Fitting a nanobody to the strands of ribosomal protein bL21

The chemical problem on this face of bL21, a protein of the bacterial large ribosomal subunit, is to cover exposed hydrophobic side chains while satisfying the polar groups beside them. Strands and short loops present aromatic and aliphatic residues next to glutamine, lysines and open backbone.

The target: MYAIIMTGGKQYKVQEGDVVFLEKLAAEEGSSVTFDKVLAVSKEGNLSFGAPVLESASVSGKVLNHGKGEKIIVFKYKAKKNIRKKKGHRQPYTKVQIEKINA

The starting nanobody: EVQLQESGGGLVQAGGSLRLSCAASGSSISDANVGWYRQAPGKQREVVAVILSSGITMYVDSVKGRFTISRDNAKNTVYLQMNSLKPEDTAVYYCNVGGYGDTYTNEWGKGTLVTVSS

This is the structural model for those sequences.
Amino acid sequence: MYAIIMTGGKQYKVQEGDVVFLEKLAAEEGSSVTFDKVLAVSKEGNLSFGAPVLESASVSGKVLNHGKGEKIIVFKYKAKKNIRKKKGHRQPYTKVQIEKINA
Amino acid sequence: EVQLQESGGGLVQAGGSLRLSCAASGSSISDANVGWYRQAPGKQREVVAVILSSGITMYVDSVKGRFTISRDNAKNTVYLQMNSLKPEDTAVYYCNVGGYGDTYTNEWGKGTLVTVSS
């Protein structure tokens, strides 16, 4: 059984017991979270597809910690075109253990 | 606002292949969650394959390994490649735009008939 959830504008495929790296959540480490935006569920060979969400479905998990991703730096040579400067950026994330898919 | 037109249905022998197309007009479906459904005579319409805006695909077990859903954003079209067809696959096939992410837009095509002879 797995579900597709949407959080932070991104879609994630999750199964019970998975550890996932999500867009930063406001929840504290060690707290429980519930994801109500469930787009699709695969269960016992059956497929459910939301329009746009499955309102009777939810996914629960536990926040393990927060962090930042790898630093990303992008440069272009001046001799070719204007430089599009990007400073270093580390994408914030929340690490969550998926506990239950309620479908 | 978005209009969907399925094509590619027809009569095919068991074991054969068909590729269905769901061409969209009026709006882009590149960011859409799209499902292929089918309705056999006397049965409820069921979803058989989905492709989400992220590119994630999902299939009902009865078609997994035989059907492939794909998206061509340049043509504003979603495809269902159906291989190793069985008489049980006989149905009217519909495409549906279920939303853009979690934003609602529930649009359906008119359907295309697939008949698989034994």

Numbering runs sequentially along each chain and follows no antibody scheme. All structures here are computer models, and the effects on binding are predicted from them, with nothing measured.

At the outset, the binder's CDR2 lies across target Y2, I4 and Q11. Binder N33, Y37, V47 and V50 gather around target F49, and framework residue D61 makes a backbone hydrogen bond with target G45. Each variant is built on and compared with the template, the best design up to that point.

We begin with S54Q in CDR2, where the serine packs against target Q11 and hydrogen-bonds to it through both side chain and backbone. Checked in silico, this looks like an upgrade. The glutamine keeps the backbone bond, adds bonds to the main chain of target G9 and Q11, and packs on K10, while binder I56 now touches target Q11. Its longer reach probably lets the amide find backbone partners that serine cannot. S54Q enters the template.

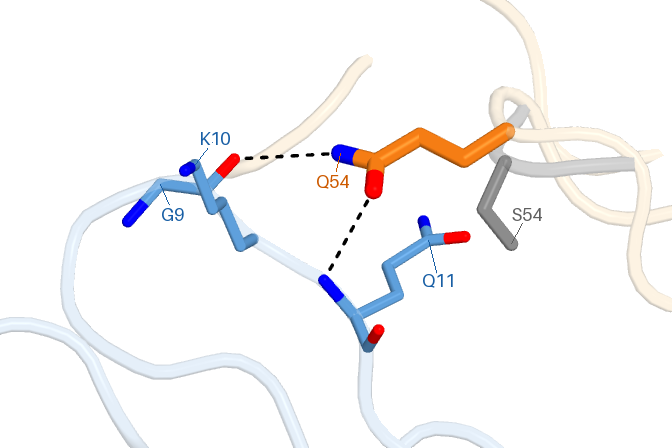
S54Q beside target G9, K10 and Q11, with the old side chain gray, the new one orange and target residues blue. Here and below, any dashes link polar atoms that lie close in one sampled model; only those that persist from model to model count as bonds in the text.

Next door, S53D replaces a serine that hydrogen-bonds to target Q11. The predicted outcome is a loss of affinity. Aspartate still bonds to that glutamine, but the backbone of binder Q54 no longer does, suggesting that a larger side chain here unsettles its neighbor. The serine stays.

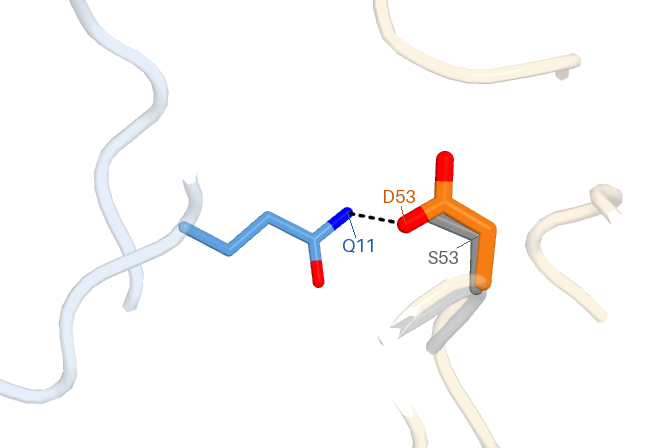
S53D with target Q11.

Q54R exchanges the amide that engages target G9, K10 and Q11 for a long, charged side chain. Predicted affinity goes down sharply, and the model finds no reliable placement for the binder. Arginine cannot accept hydrogen bonds through its side chain and would bring positive charge near target K10, either of which could matter.

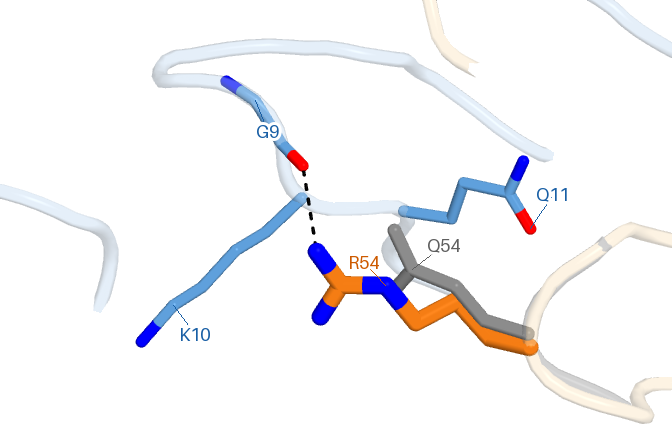
Q54R with target G9, K10 and Q11.

S53Q puts a neutral amide in place of the serine bonded to target Q11. With it in place, modelled binding is weaker than for the template. The new glutamine bonds to and packs against target Q11, but binder Q54 loses its hold on target G9 and K10 and its own backbone bond to Q11. As with aspartate, the cost seems to fall on position 54.

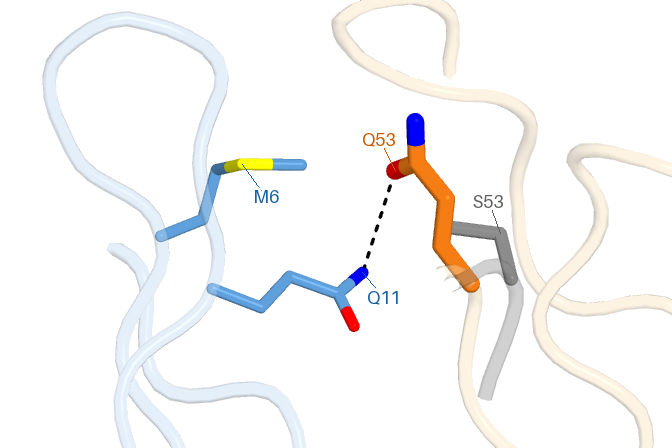
S53Q with target M6 and Q11.

V50S+I56F alters two CDR2 residues, the valine resting on target F49 and the isoleucine on target I4 and Q11. In silico the pair looks like a severe downgrade, with no dependable binding geometry. Serine would remove hydrophobic cover and phenylalanine could crowd the strands, but their effects cannot be separated.

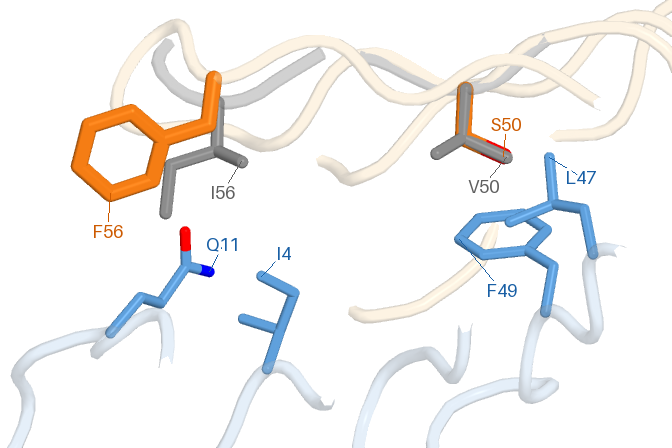
V50S+I56F laid onto the earlier design's pose, with target I4, Q11, L47 and F49.

V50I is a gentler change to the valine against target F49, adding a single carbon. The prediction is essentially no change in affinity. Isoleucine reaches target L47 as well, while binder L52 loses touch with target F49, so gain and loss may cancel. The template keeps valine.

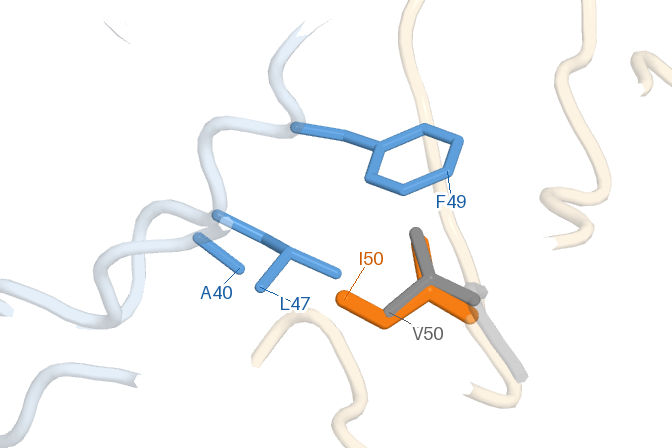
V50I with target A40, L47 and F49.

G35Y+Y104H combines a CDR1 glycine that grazes target F49 with a CDR3 tyrosine lying on target A51 and P52. Predicted affinity falls steeply, and no convincing complex emerges. A ring may simply not fit where the glycine sits, although the histidine could share the blame.

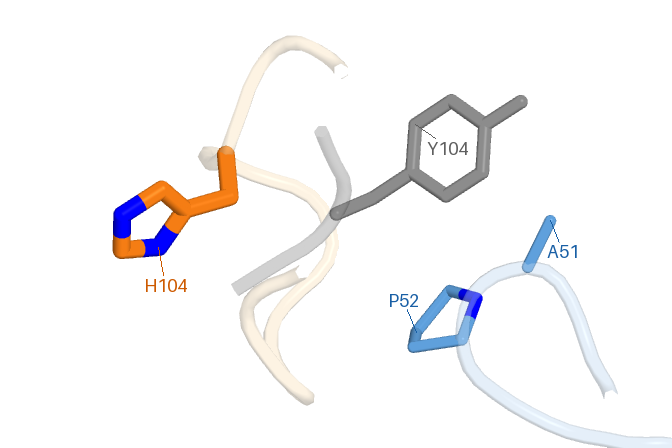
Y104H, from the G35Y+Y104H pair, with target A51 and P52.

In CDR1, N33M replaces an asparagine that hydrogen-bonds to target Q11 and packs on F49. Binding is computed to be much weaker than for the template, and the pose becomes uncertain. Methionine gives up the hydrogen bond, but its long, unbranched shape may be the greater difficulty; there are no trustworthy contacts to settle this.

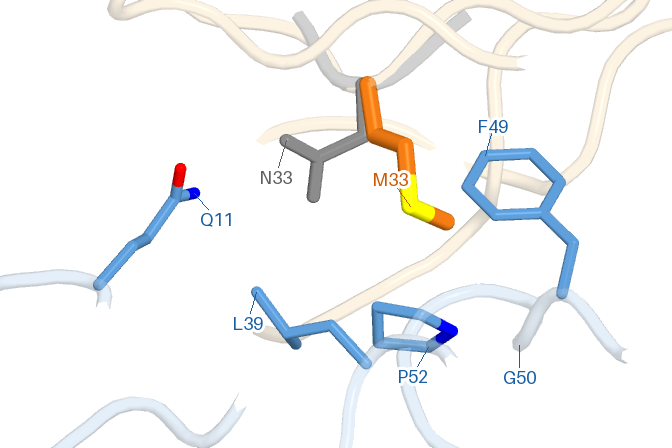
N33M laid onto the earlier design's pose, with target Q11, L39, F49, G50 and P52.

L52F+G98K enlarges a CDR2 leucine touching target I4, Q11 and F49, and a CDR3 glycine that only skims target F49 through P52. Computationally, this looks like a major upgrade. The phenylalanine keeps target I4 and F49, leaves Q11 and reaches L39 and A40, while the lysine lies along target F49, G50 and A51. Binder I56 gains target Y12, and binder Y100 packs on target M6 and hydrogen-bonds to K37, which loses its salt bridge to binder D102. The ring and the lysine's aliphatic stem plausibly both fill hydrophobic space, though neither can be credited alone. Both join the template.

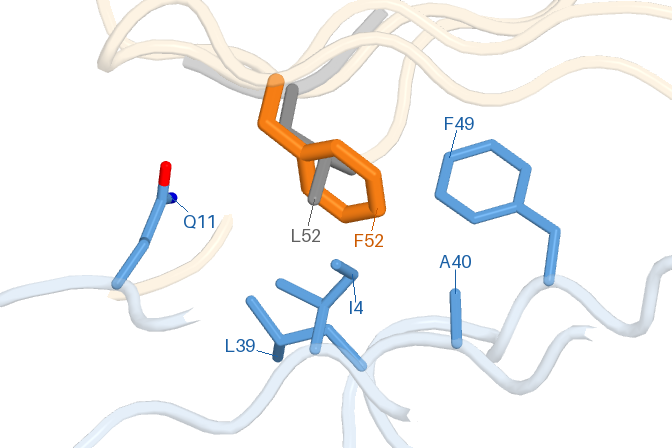
L52F, from the L52F+G98K pair, with target I4, Q11, L39, A40 and F49.

M58F+Y100E changes the CDR2 methionine spread over target Y2, I4, A40, V41, S42 and L47, along with the CDR3 tyrosine on target M6, K37 and P52. A large loss of affinity is predicted, with no credible docking. Glutamate might be expected to suit target K37, so I suspect the rigid ring at 58 is too bulky, but the pair cannot prove it.

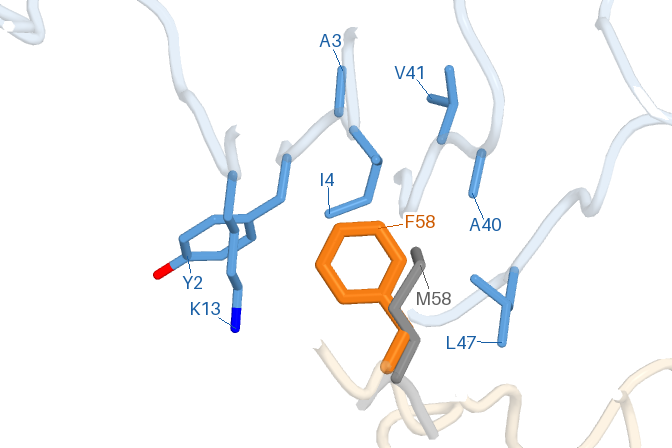
M58F, from the M58F+Y100E pair, with target Y2, A3, I4, K13, A40, V41 and L47.

Q54R+Y100R puts arginines in place of the glutamine on target G9 through Q11 and the tyrosine bonded to target K37. Predicted affinity drops a long way. Binder R54 still bonds to target G9 and Q11 but lets go of K10, R100 finds no stable partner, and F52 picks up target Q11. Both charges arrive near target lysines, so repulsion is plausible, and the earlier result for Q54R alone suggests it could account for the drop.

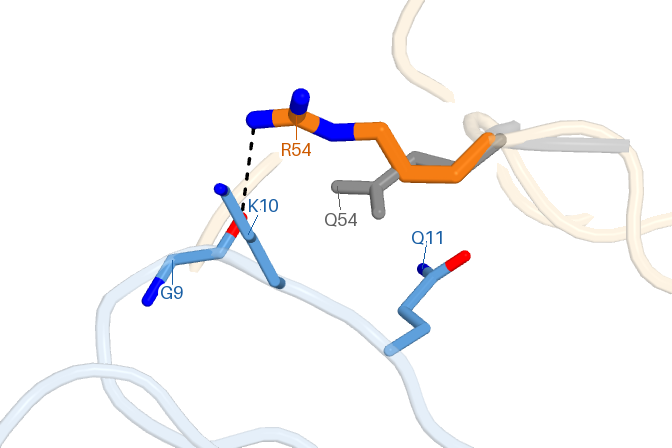
Q54R, from the Q54R+Y100R pair, with target G9, K10 and Q11.

F52W enlarges the ring seated among target I4, L39, A40 and F49. With tryptophan there, modelled binding is far weaker than for the template, and the binder has no well-defined position. The likely reading is a hollow that takes leucine or phenylalanine but is too small for an indole.

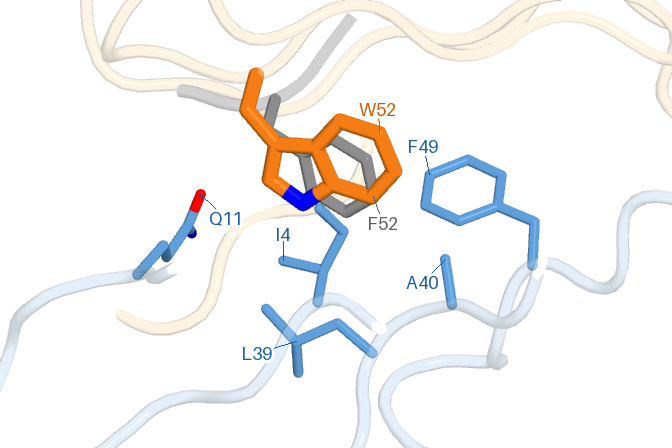
F52W with target I4, Q11, L39, A40 and F49.

Y100Q removes the aromatic ring that lies on target M6, K37 and P52 and hydrogen-bonds to the lysine. In silico it looks like a wash. Glutamine merely brushes target M6 and Q11, so the tyrosine's contacts apparently contribute less than their extent suggests. Tyrosine remains in the template.

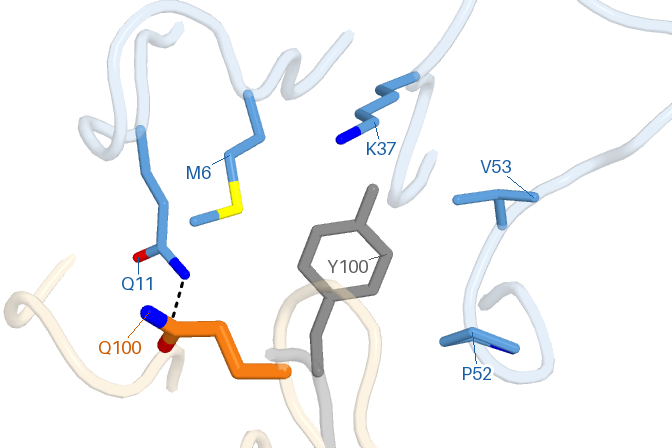
Y100Q with target M6, Q11, K37, P52 and V53.

S53R brings a long cation to the site where serine bonds to target Q11. The predicted result is a heavy loss of affinity. Arginine bonds to the backbone of target G9 instead, binder Q54 loses its bond there and its backbone bond to target Q11, and binder I56 comes off that glutamine. Acidic, neutral and basic replacements have all disturbed Q54, which points to size more than charge.

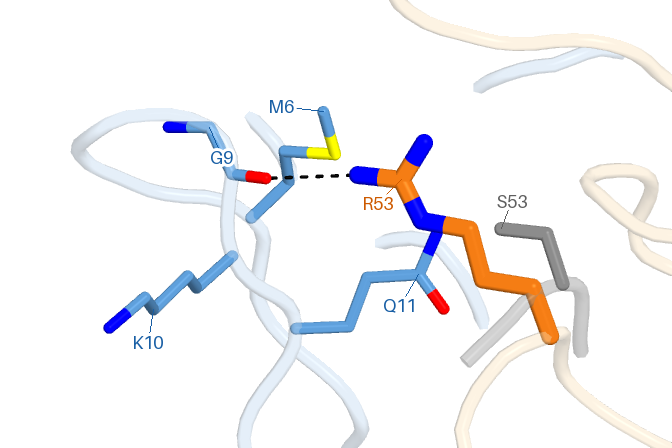
S53R with target M6, G9, K10 and Q11.

Y59I changes a CDR2 tyrosine in only glancing contact with target Y2 and L47. Predicted affinity stays about the same. Isoleucine just reaches target L47, and binder V60 now packs there. The position seems too peripheral to matter much, and the template is unchanged.

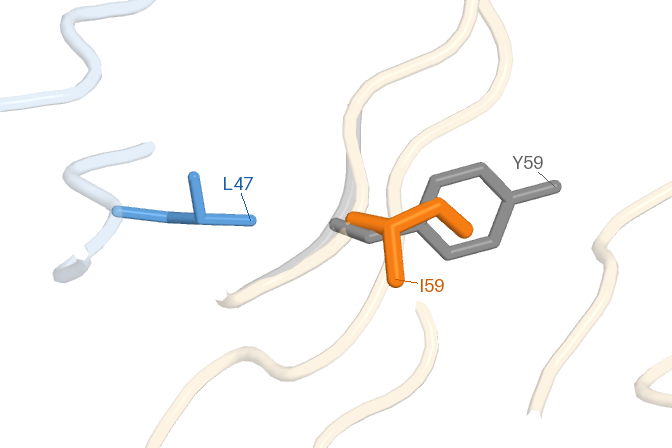
Y59I with target L47.

N33L+Y100A removes the asparagine on target Q11 and F49 and the tyrosine on target M6, K37 and P52. Computed binding is about as strong as for the template. Leucine only grazes target F49, and alanine makes no lasting contact. Elsewhere, binder I56 gains target K13, M58 trades target V41 for F49, Y37 leaves target F49, and D61 loses its bond to target G45. The asparagine's hydrogen bond thus seems dispensable in this setting, and the contacts do not explain why leucine is tolerated when methionine was not. Neither substitution is kept.

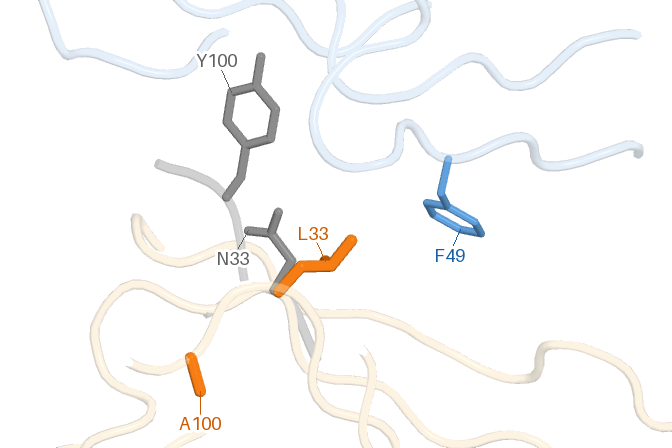
N33L+Y100A with target F49, the old binder laid onto the new pose.

G99F+Y104R alters two CDR3 residues near target P52, which the glycine skims and the tyrosine packs against. The check in silico shows little difference. Phenylalanine hardly meets the proline, while arginine packs on it as tyrosine did, presumably through its aliphatic stem. The template stands.

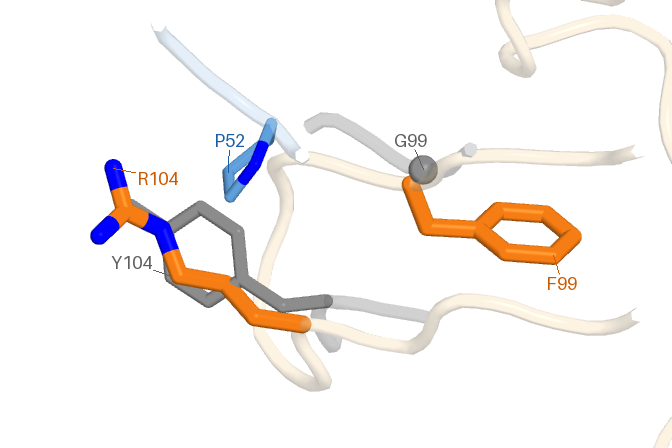
G99F+Y104R with target P52.

M58V shortens the methionine that spans target Y2, I4, A40, V41, S42 and L47. The predicted outcome is a gain of affinity. Valine retains target Y2, I4 and L47 and gives up the rest, so a smaller footprint does better. A compact, branched side chain may fit with less strain and have less flexibility to lose, though the contacts alone do not show this. M58V enters the template.

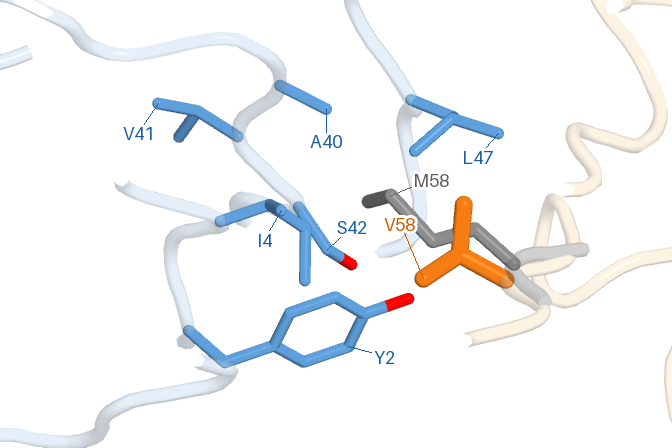
M58V with target Y2, I4, A40, V41, S42 and L47.

G99Y adds a ring to the CDR3 glycine at the edge of target P52. Predicted affinity is essentially unchanged. The tyrosine makes no persistent contact with the target and probably faces solvent, so glycine stays.

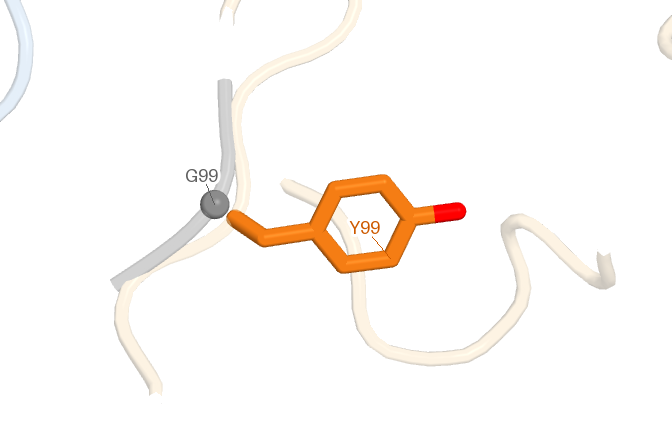
G99Y, with no target residue close enough to be drawn.

The best design overall carries L52F+S54Q+M58V+G98K. Its modelled interface is well defined, and it is predicted to bind far better than the starting nanobody.

Its sequence: EVQLQESGGGLVQAGGSLRLSCAASGSSISDANVGWYRQAPGKQREVVAVIFSQGITVYVDSVKGRFTISRDNAKNTVYLQMNSLKPEDTAVYYCNVKGYGDTYTNEWGKGTLVTVSS

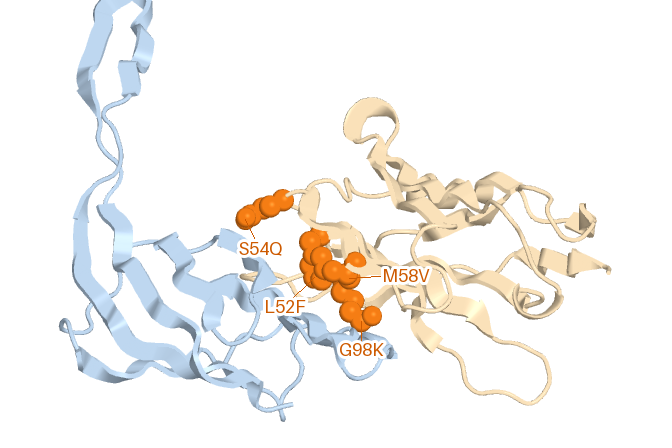
The final complex, with the target pale blue, the binder pale orange and side chains that differ from the start as orange spheres.

The predictions favor closely sized hydrophobic side chains over the target's strands. That means phenylalanine at binder 52 against target I4, L39, A40 and F49, valine at 58 against target Y2, I4 and L47, and valine or isoleucine at 50. Binder N33, Y37, V47 and K98 complete the cover of target F49, with the lysine supported only in combination with F52, and binder I56 lies on target I4, Q11 and Y12.

At the polar edge, target G9 through Q11, the models prefer a small serine at binder 53 and a neutral glutamine at 54 that can reach the backbone. Binder 59, 99, 100 and 104 tolerate some changes without predicted gain. The substitutions to avoid are larger residues at 53, arginine at 54, tryptophan at 52 and methionine at 33. New rings at 35, 56 and 58 and serine at 50 are also suspect, although each was tried only in a pair.